Side-chain swaps in a minibinder against a probable Fe(2+)-trafficking protein

The target was the probable Fe(2+)-trafficking protein of Neisseria meningitidis serogroup C / serotype 2a.

Target sequence: MARMVFCVKLNKEAEGMKFPPLPNELGKRIFENVSQEAWAAWTRHQTMLINENRLSLADPRAREYLAQQMEQYFFGDGADAVQGYVPQ

Starting binder: SLRKLYIFVFEPGVDKEEVIKFVKEALKKLNNEEIIKEIEKMIRESGDPVIIELKAEDEDEEDLVEEIARLMYEYSEKTGGGFYEVYEIFVN

Co-folded model of the target and the binder:
Amino acid sequence: MARMVFCVKLNKEAEGMKFPPLPNELGKRIFENVSQEAWAAWTRHQTMLINENRLSLADPRAREYLAQQMEQYFFGDGADAVQGYVPQ
Amino acid sequence: SLRKLYIFVFEPGVDKEEVIKFVKEALKKLNNEEIIKEIEKMIRESGDPVIIELKAEDEDEEDLVEEIARLMYEYSEKTGGGFYEVYEIFVN
Repeated sequence: MARMVFCVKLNKEAEGMKFPPLPNELGKRIFENVSQEAWAAWTRHQTMLINENRLSLADPRAREYLAQQMEQYFFGDGADAVQGYVPQ
Repeated sequence: SLRKLYIFVFEPGVDKEEVIKFVKEALKKLNNEEIIKEIEKMIRESGDPVIIELKAEDEDEEDLVEEIARLMYEYSEKTGGGFYEVYEIFVN
């Protein structure tokens, strides 16, 4: 039976991923909160980012950039997720 | 149709022989010496960091590369072995 998660990107229950996409804390968070469908959408977005910015995966700065984009894509950049909110 | 590409990027400066050992142990259950030899060749030909590219051109290959990615994840969790990042990329 397929594992179901409440997908934070789709805002509904959907089929989850079979295993975490990364062997780290972000990968575990994605596994718990992101559907396979939303992950596939991210991979298309990531491919676009790599091509548009001519990123090399051998470059640690490119990998850090992609990790930041992935976290923002699914979770809205944590503390700054409410950028449209104007304090004061 | 869509093609799936998995790219594994290992931690810079890790000895190639340690990466090969990691992969052979992780993929032991696969019982597929041909793919393991192919991956070993990729590691030996790679620069630093070591990068492994696994391309899936059909459903059977997609199932294979997904199983490889799962086994790599499981072994990494079990042993605290070699550090890698993995990227799933569409070719077309």

All structures were predicted, and each outcome came from comparing modelled interfaces, with nothing measured.

The first candidate carried Y73L, at a helix 3 tyrosine that lay against target Phe19, Pro20, Leu22 and Pro23. It ranked far lower than the starting binder. It could not be placed reliably on the target, suggesting that leucine was a poor substitute for a broad ring against this proline-rich loop.

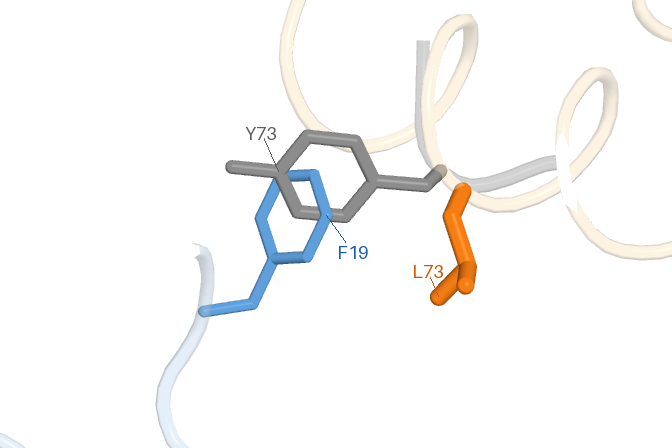
Y73L near target Phe19, with the old binder overlaid on the new pose, the old side chain gray, the new one orange and the target blue. Each close-up shows one of several predicted models, with close polar atoms joined by dashes; a bond that most other predictions lack is treated as absent in the text.

P12E/Y87F changed a loop proline that grazed target Arg63 and a strand 3 tyrosine nestled against target Leu57, Arg63 and Leu66. The modelled interaction got much stronger, and this became the parent sequence. Binder Glu12 formed a salt bridge with target Arg63, while Phe87 kept the tyrosine's partners. The charge pair, the less polar ring or both may have helped.

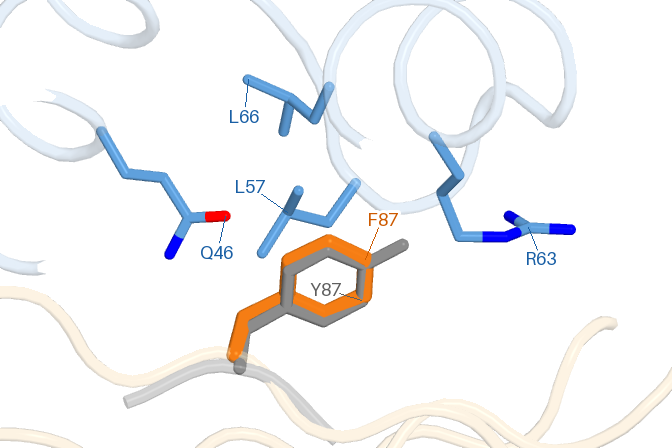
Y87F with target Gln46, Leu57, Arg63 and Leu66.

Before E66W/R70N/G82L/V86Y, binder Glu66 brushed target Lys18 and Phe19, Arg70 rested on target Phe19, Gly82 shared a backbone hydrogen bond with target Pro23, and Val86 skimmed target Pro21 and Leu22. The set was predicted to be strongly deleterious. Both new rings found contacts, but the backbone bond disappeared, as did binder Glu77's salt bridge with target Lys28. Those losses may have outweighed the added packing.

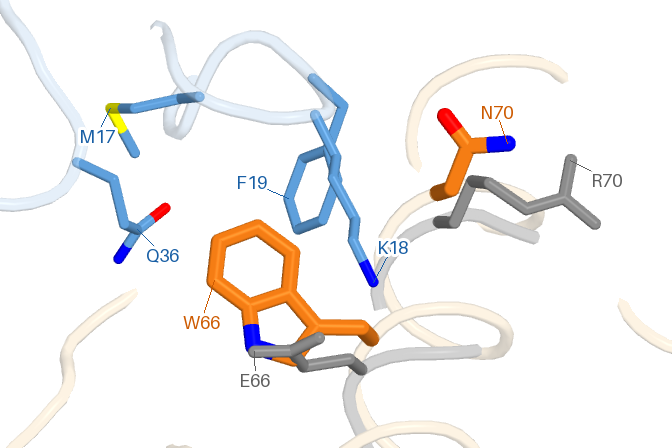
E66W/R70N with target Met17, Lys18, Phe19 and Gln36.

I51V shortened a strand 2 side chain that touched target Ala58. The candidate ranked far lower. Binder Val51 made no lasting target contact, so isoleucine's extra reach probably mattered more than the contacts gained along strand 3.

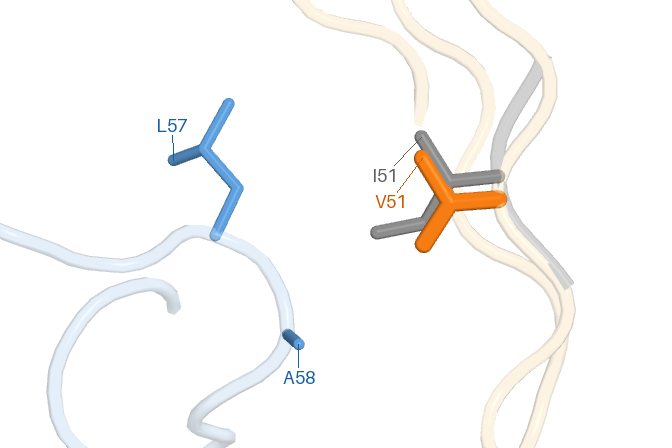
I51V with target Leu57 and Ala58.

R70E/E88V replaced the arginine on target Phe19 and a strand 3 glutamate that lay against and hydrogen-bonded to target Trp39. The pair was predicted to be neutral. Binder Glu70 still touched Phe19, and Val88 met target Thr43 while keeping a backbone hydrogen bond to target Gln46, apparently an even trade.

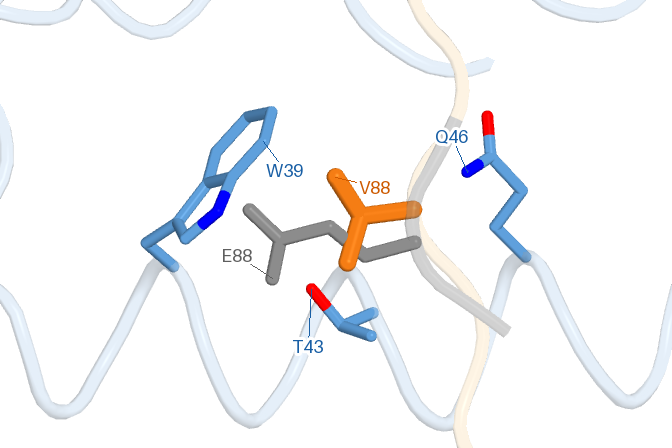
E88V with target Trp39, Thr43 and Gln46.

F83L/E85D/E88V/F90L combined the same valine swap with changes at binder Phe83, which had no steady partner, Glu85, which paired with target Arg63, and Phe90, which covered target Thr43 and Arg44. The modelled interaction got weaker. Binder Leu90 kept the ring's partners, but Asp85 lost the salt bridge and helix 3 lost some packing on target Phe19 and Pro20. Aspartate's shorter reach was a plausible cause, though it was not tested alone.

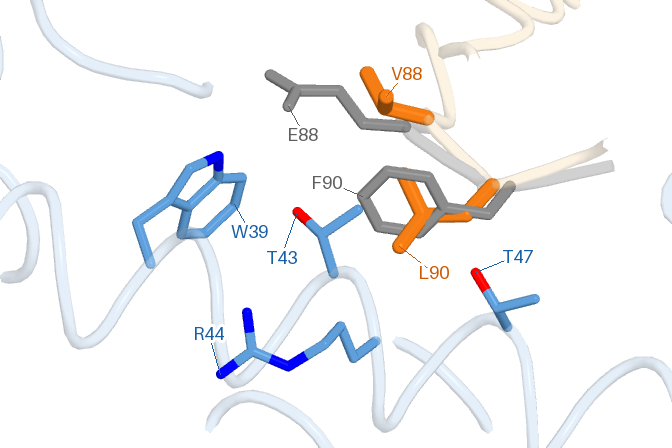
F90L/E88V with target Trp39, Thr43, Arg44 and Thr47.

F87Y put the hydroxyl back on the ring facing target Leu57, Arg63 and Leu66. It ranked lower than the parent sequence. The ring kept those neighbours, although binder Glu85 and Glu88 lost some packing. This single swap showed a predicted preference for phenylalanine, probably because a polar group suited the leucine-lined patch poorly.

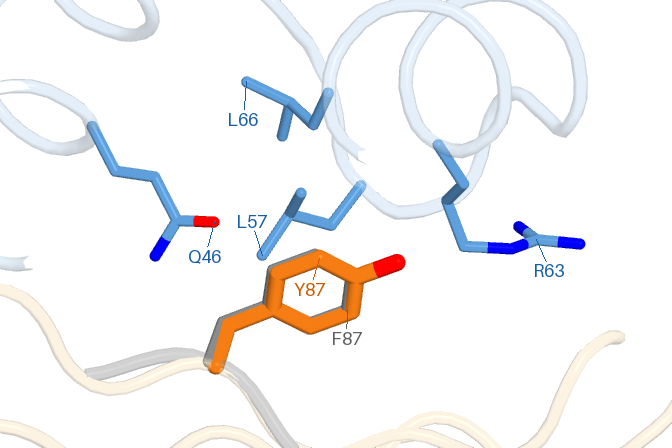
F87Y with target Gln46, Leu57, Arg63 and Leu66.

R70Y/S76F/G82L/V86W placed bulky residues along the target loop, where the old ones had touched Phe19, grazed Pro21 through Pro23 and bonded to the Pro23 backbone. The ranking hardly moved. Binder Phe76 settled on target Pro23, and Trp86 reached target Phe19 and hydrogen-bonded to the Pro21 backbone. Losing the hydrogen bonds of binder Gly82 and Glu88 may have cancelled these gains.

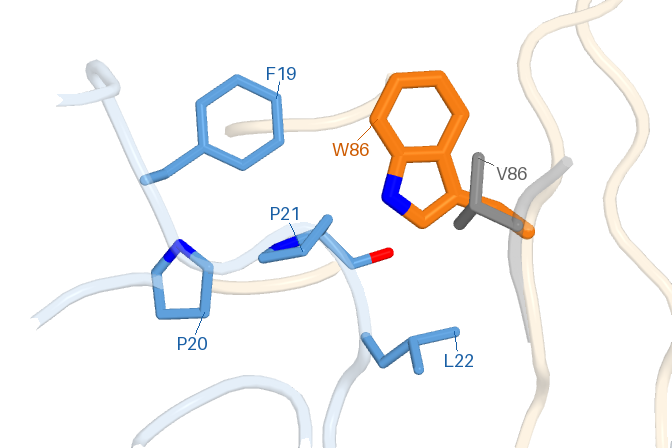
V86W with target Phe19, Pro20, Pro21 and Leu22.

In R70E/F90L, the outgoing arginine had touched target Phe19, and the phenylalanine target Thr43 and Arg44. The predicted effect was neutral. Binder Glu70 gained a salt bridge with target Lys18 while the smaller Leu90 let go of target Arg44, changes that were perhaps minor or offsetting.

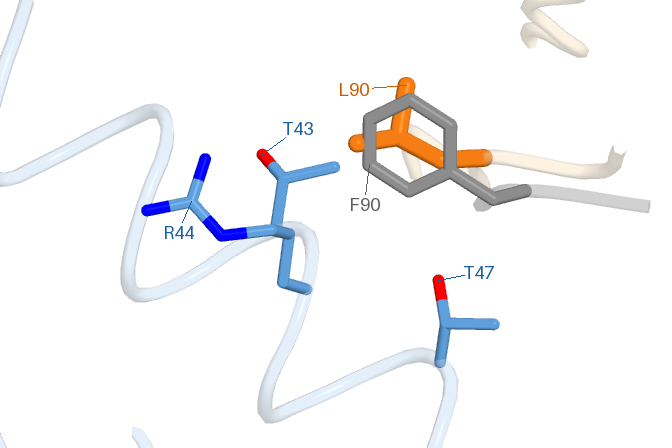
F90L with target Thr43, Arg44 and Thr47.

F90Y added a hydroxyl to the ring on target Thr43 and Arg44, at a position whose backbone bonded to target Thr47. The swap was predicted to be beneficial and entered the parent sequence. The contacts were unchanged and did not explain the gain, although tyrosine may have suited these polar surroundings.

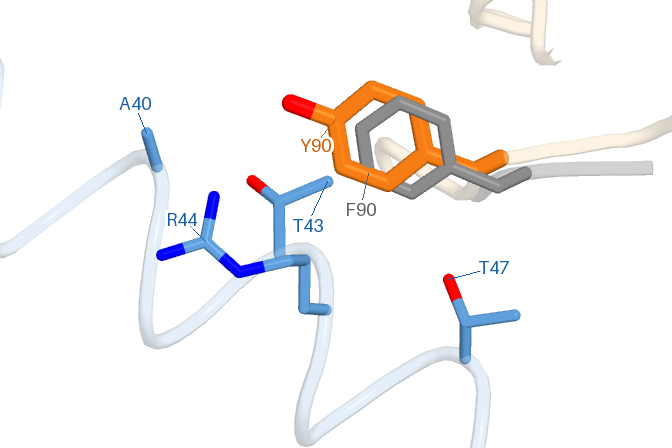
F90Y with target Ala40, Thr43, Arg44 and Thr47.

R70E alone reversed the charge of the helix 3 residue resting on target Phe19. The candidate ranked about level with the parent sequence. Binder Glu70 kept that contact and paired with target Lys18. Salt bridges exposed to water often contribute little, which may have applied here.

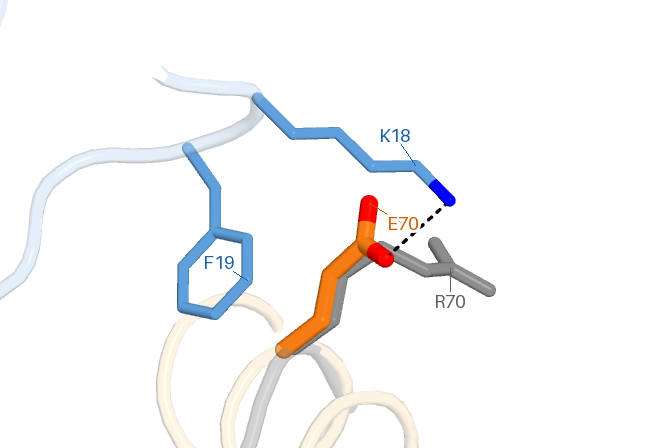
R70E with target Lys18 and Phe19.

E88V alone removed the glutamate bonded to target Trp39. The modelled interaction stayed about as strong. Binder Val88 again leaned on target Thr43 and retained the backbone bond to target Gln46, so the side-chain hydrogen bond appeared replaceable.

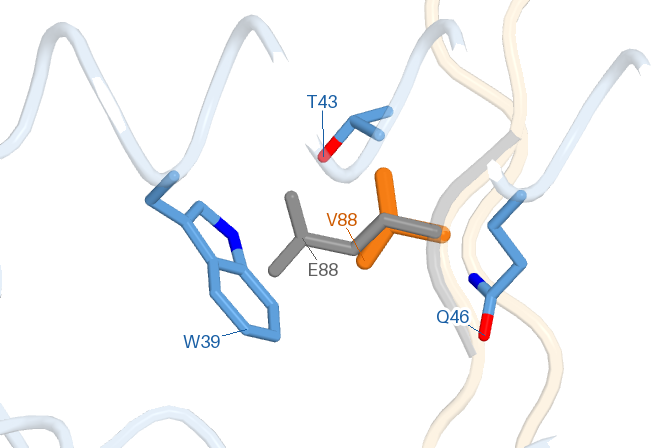
E88V beside target Trp39, Thr43 and Gln46.

I51M/E66I/A69Y/F87N altered binder Ile51 on target Ala58, Glu66 on target Lys18 and Phe19, Ala69 on that same Phe19, and Phe87 on target Leu57, Arg63 and Leu66. It ranked far lower. The binder shifted, with Tyr69 hydrogen-bonding to the target loop's backbone, Asn87 moving to target Pro23 and Glu12 losing its salt bridge. Removing a hydrophobic anchor or crowding the alanine site could each have displaced it.

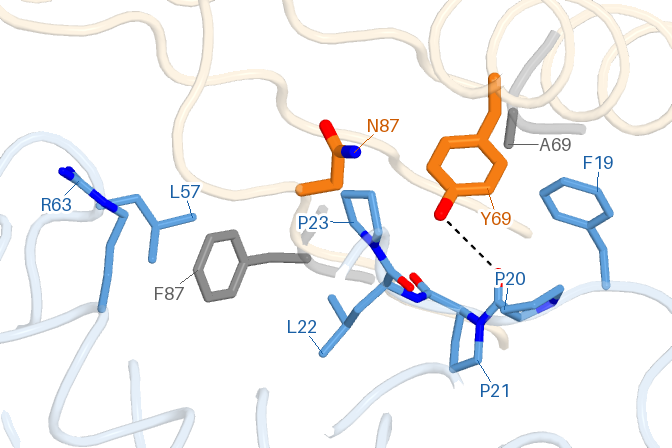
A69Y/F87N with target Phe19 through Pro23, Leu57 and Arg63.

V86F/Y90S enlarged the valine skimming target Pro21 and Leu22 and shrank the tyrosine on target Thr43 and Arg44. Together the swaps were predicted to be deleterious. Binder Phe86 still made only glancing contact, and Ser90 kept the same partners. Serine probably covered less surface, but the contacts did not single out either swap.

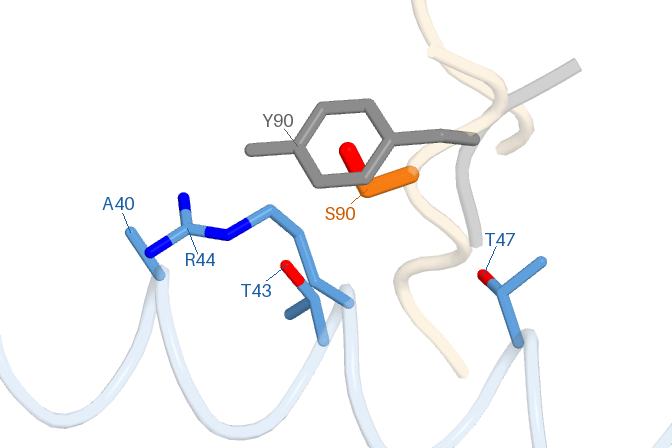
Y90S with target Ala40, Thr43, Arg44 and Thr47.

E12P/Y73F/V86I/Y90F changed those two positions again, along with the glutamate paired with target Arg63 and the tyrosine on target Pro20, Leu22 and Pro23. The modelled interaction became much weaker. No dependable binding arrangement emerged, leaving no contacts to interpret. Undoing F90Y and removing the salt bridge may have contributed, and the share of Y73F remained unknown.

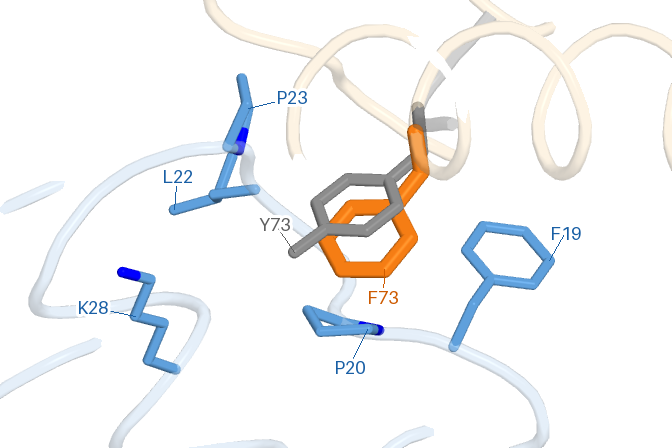
Y73F with target Phe19, Pro20, Leu22, Pro23 and Lys28.

I52V/R70E/E88V/Y90L involved a strand 2 isoleucine without a steady target partner, plus the residues on target Phe19, on Trp39, and on Thr43 and Arg44. This candidate ranked slightly higher and became the parent sequence. Binder Glu70 paired with target Lys18, Val88 met target Thr43, Leu90 kept the tyrosine's contacts, and Val52 stayed off the interface. The small gain could not be assigned to any one swap.

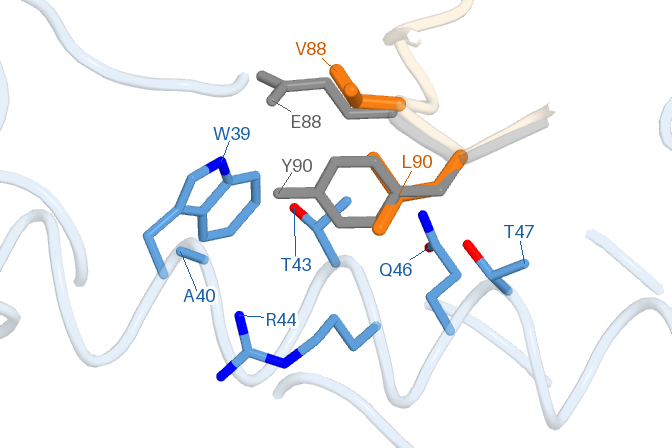
Y90L/E88V with target Trp39, Ala40, Thr43, Arg44, Gln46 and Thr47.

E12M/S76Y/Y84V/V88T replaced binder Glu12, paired with target Arg63, Ser76 and Tyr84, which respectively grazed and pressed on target Pro23, and Val88, on target Thr43. The predicted effect was strongly deleterious. Binder Tyr76 gained packing and a hydrogen bond at target Pro23, but Met12 lost the salt bridge, Val84 scarcely reached the loop, and Thr88 left target Thr43. The combined losses likely outweighed the gain.

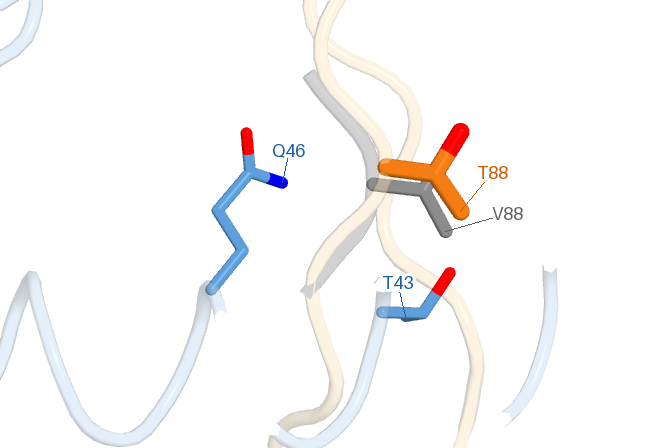
V88T with target Thr43 and Gln46.

The best design overall carried P12E/I52V/R70E/Y87F/E88V/F90L relative to the start. It ranked far higher than the starting binder, and its interface was predicted with confidence.

Final binder: SLRKLYIFVFEEGVDKEEVIKFVKEALKKLNNEEIIKEIEKMIRESGDPVIVELKAEDEDEEDLVEEIAELMYEYSEKTGGGFYEVFVILVN

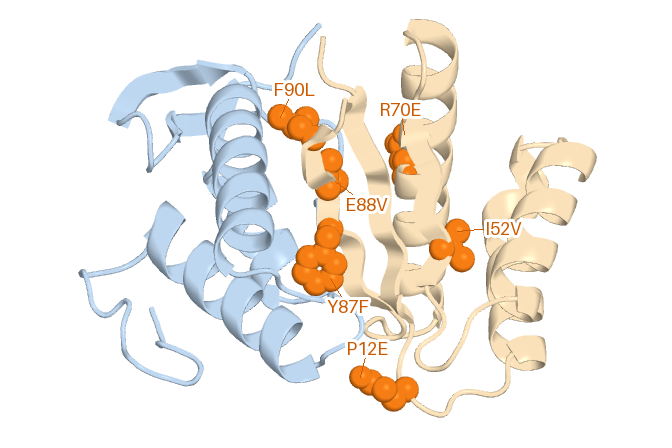
The final complex, with the target pale blue, the binder pale orange and side chains that differ from the start as orange spheres.

Taken together, the predictions favored hydrophobic packing around target Leu57, Ala58 and Leu66, with phenylalanine at binder position 87 and isoleucine at 51. They also favored Tyr73 against the target's Pro20 to Pro23 loop. Single swaps supported all three choices. Evidence from combined swaps was less direct, but pointed to binder Glu12 and Glu85 for pairing with target Arg63, and Tyr84 for covering target Pro23.

Other binder positions were more tolerant. Position 70 accepted arginine or glutamate, and 88 glutamate or valine. At 90, tyrosine ranked above phenylalanine, and leucine served in combination. The predictions argued against leucine at 73, valine at 51 and added polarity at 87, and more tentatively against aspartate at 85 and serine at 90. No candidate that added aromatic bulk along the target's proline-rich loop ranked higher than its parent sequence.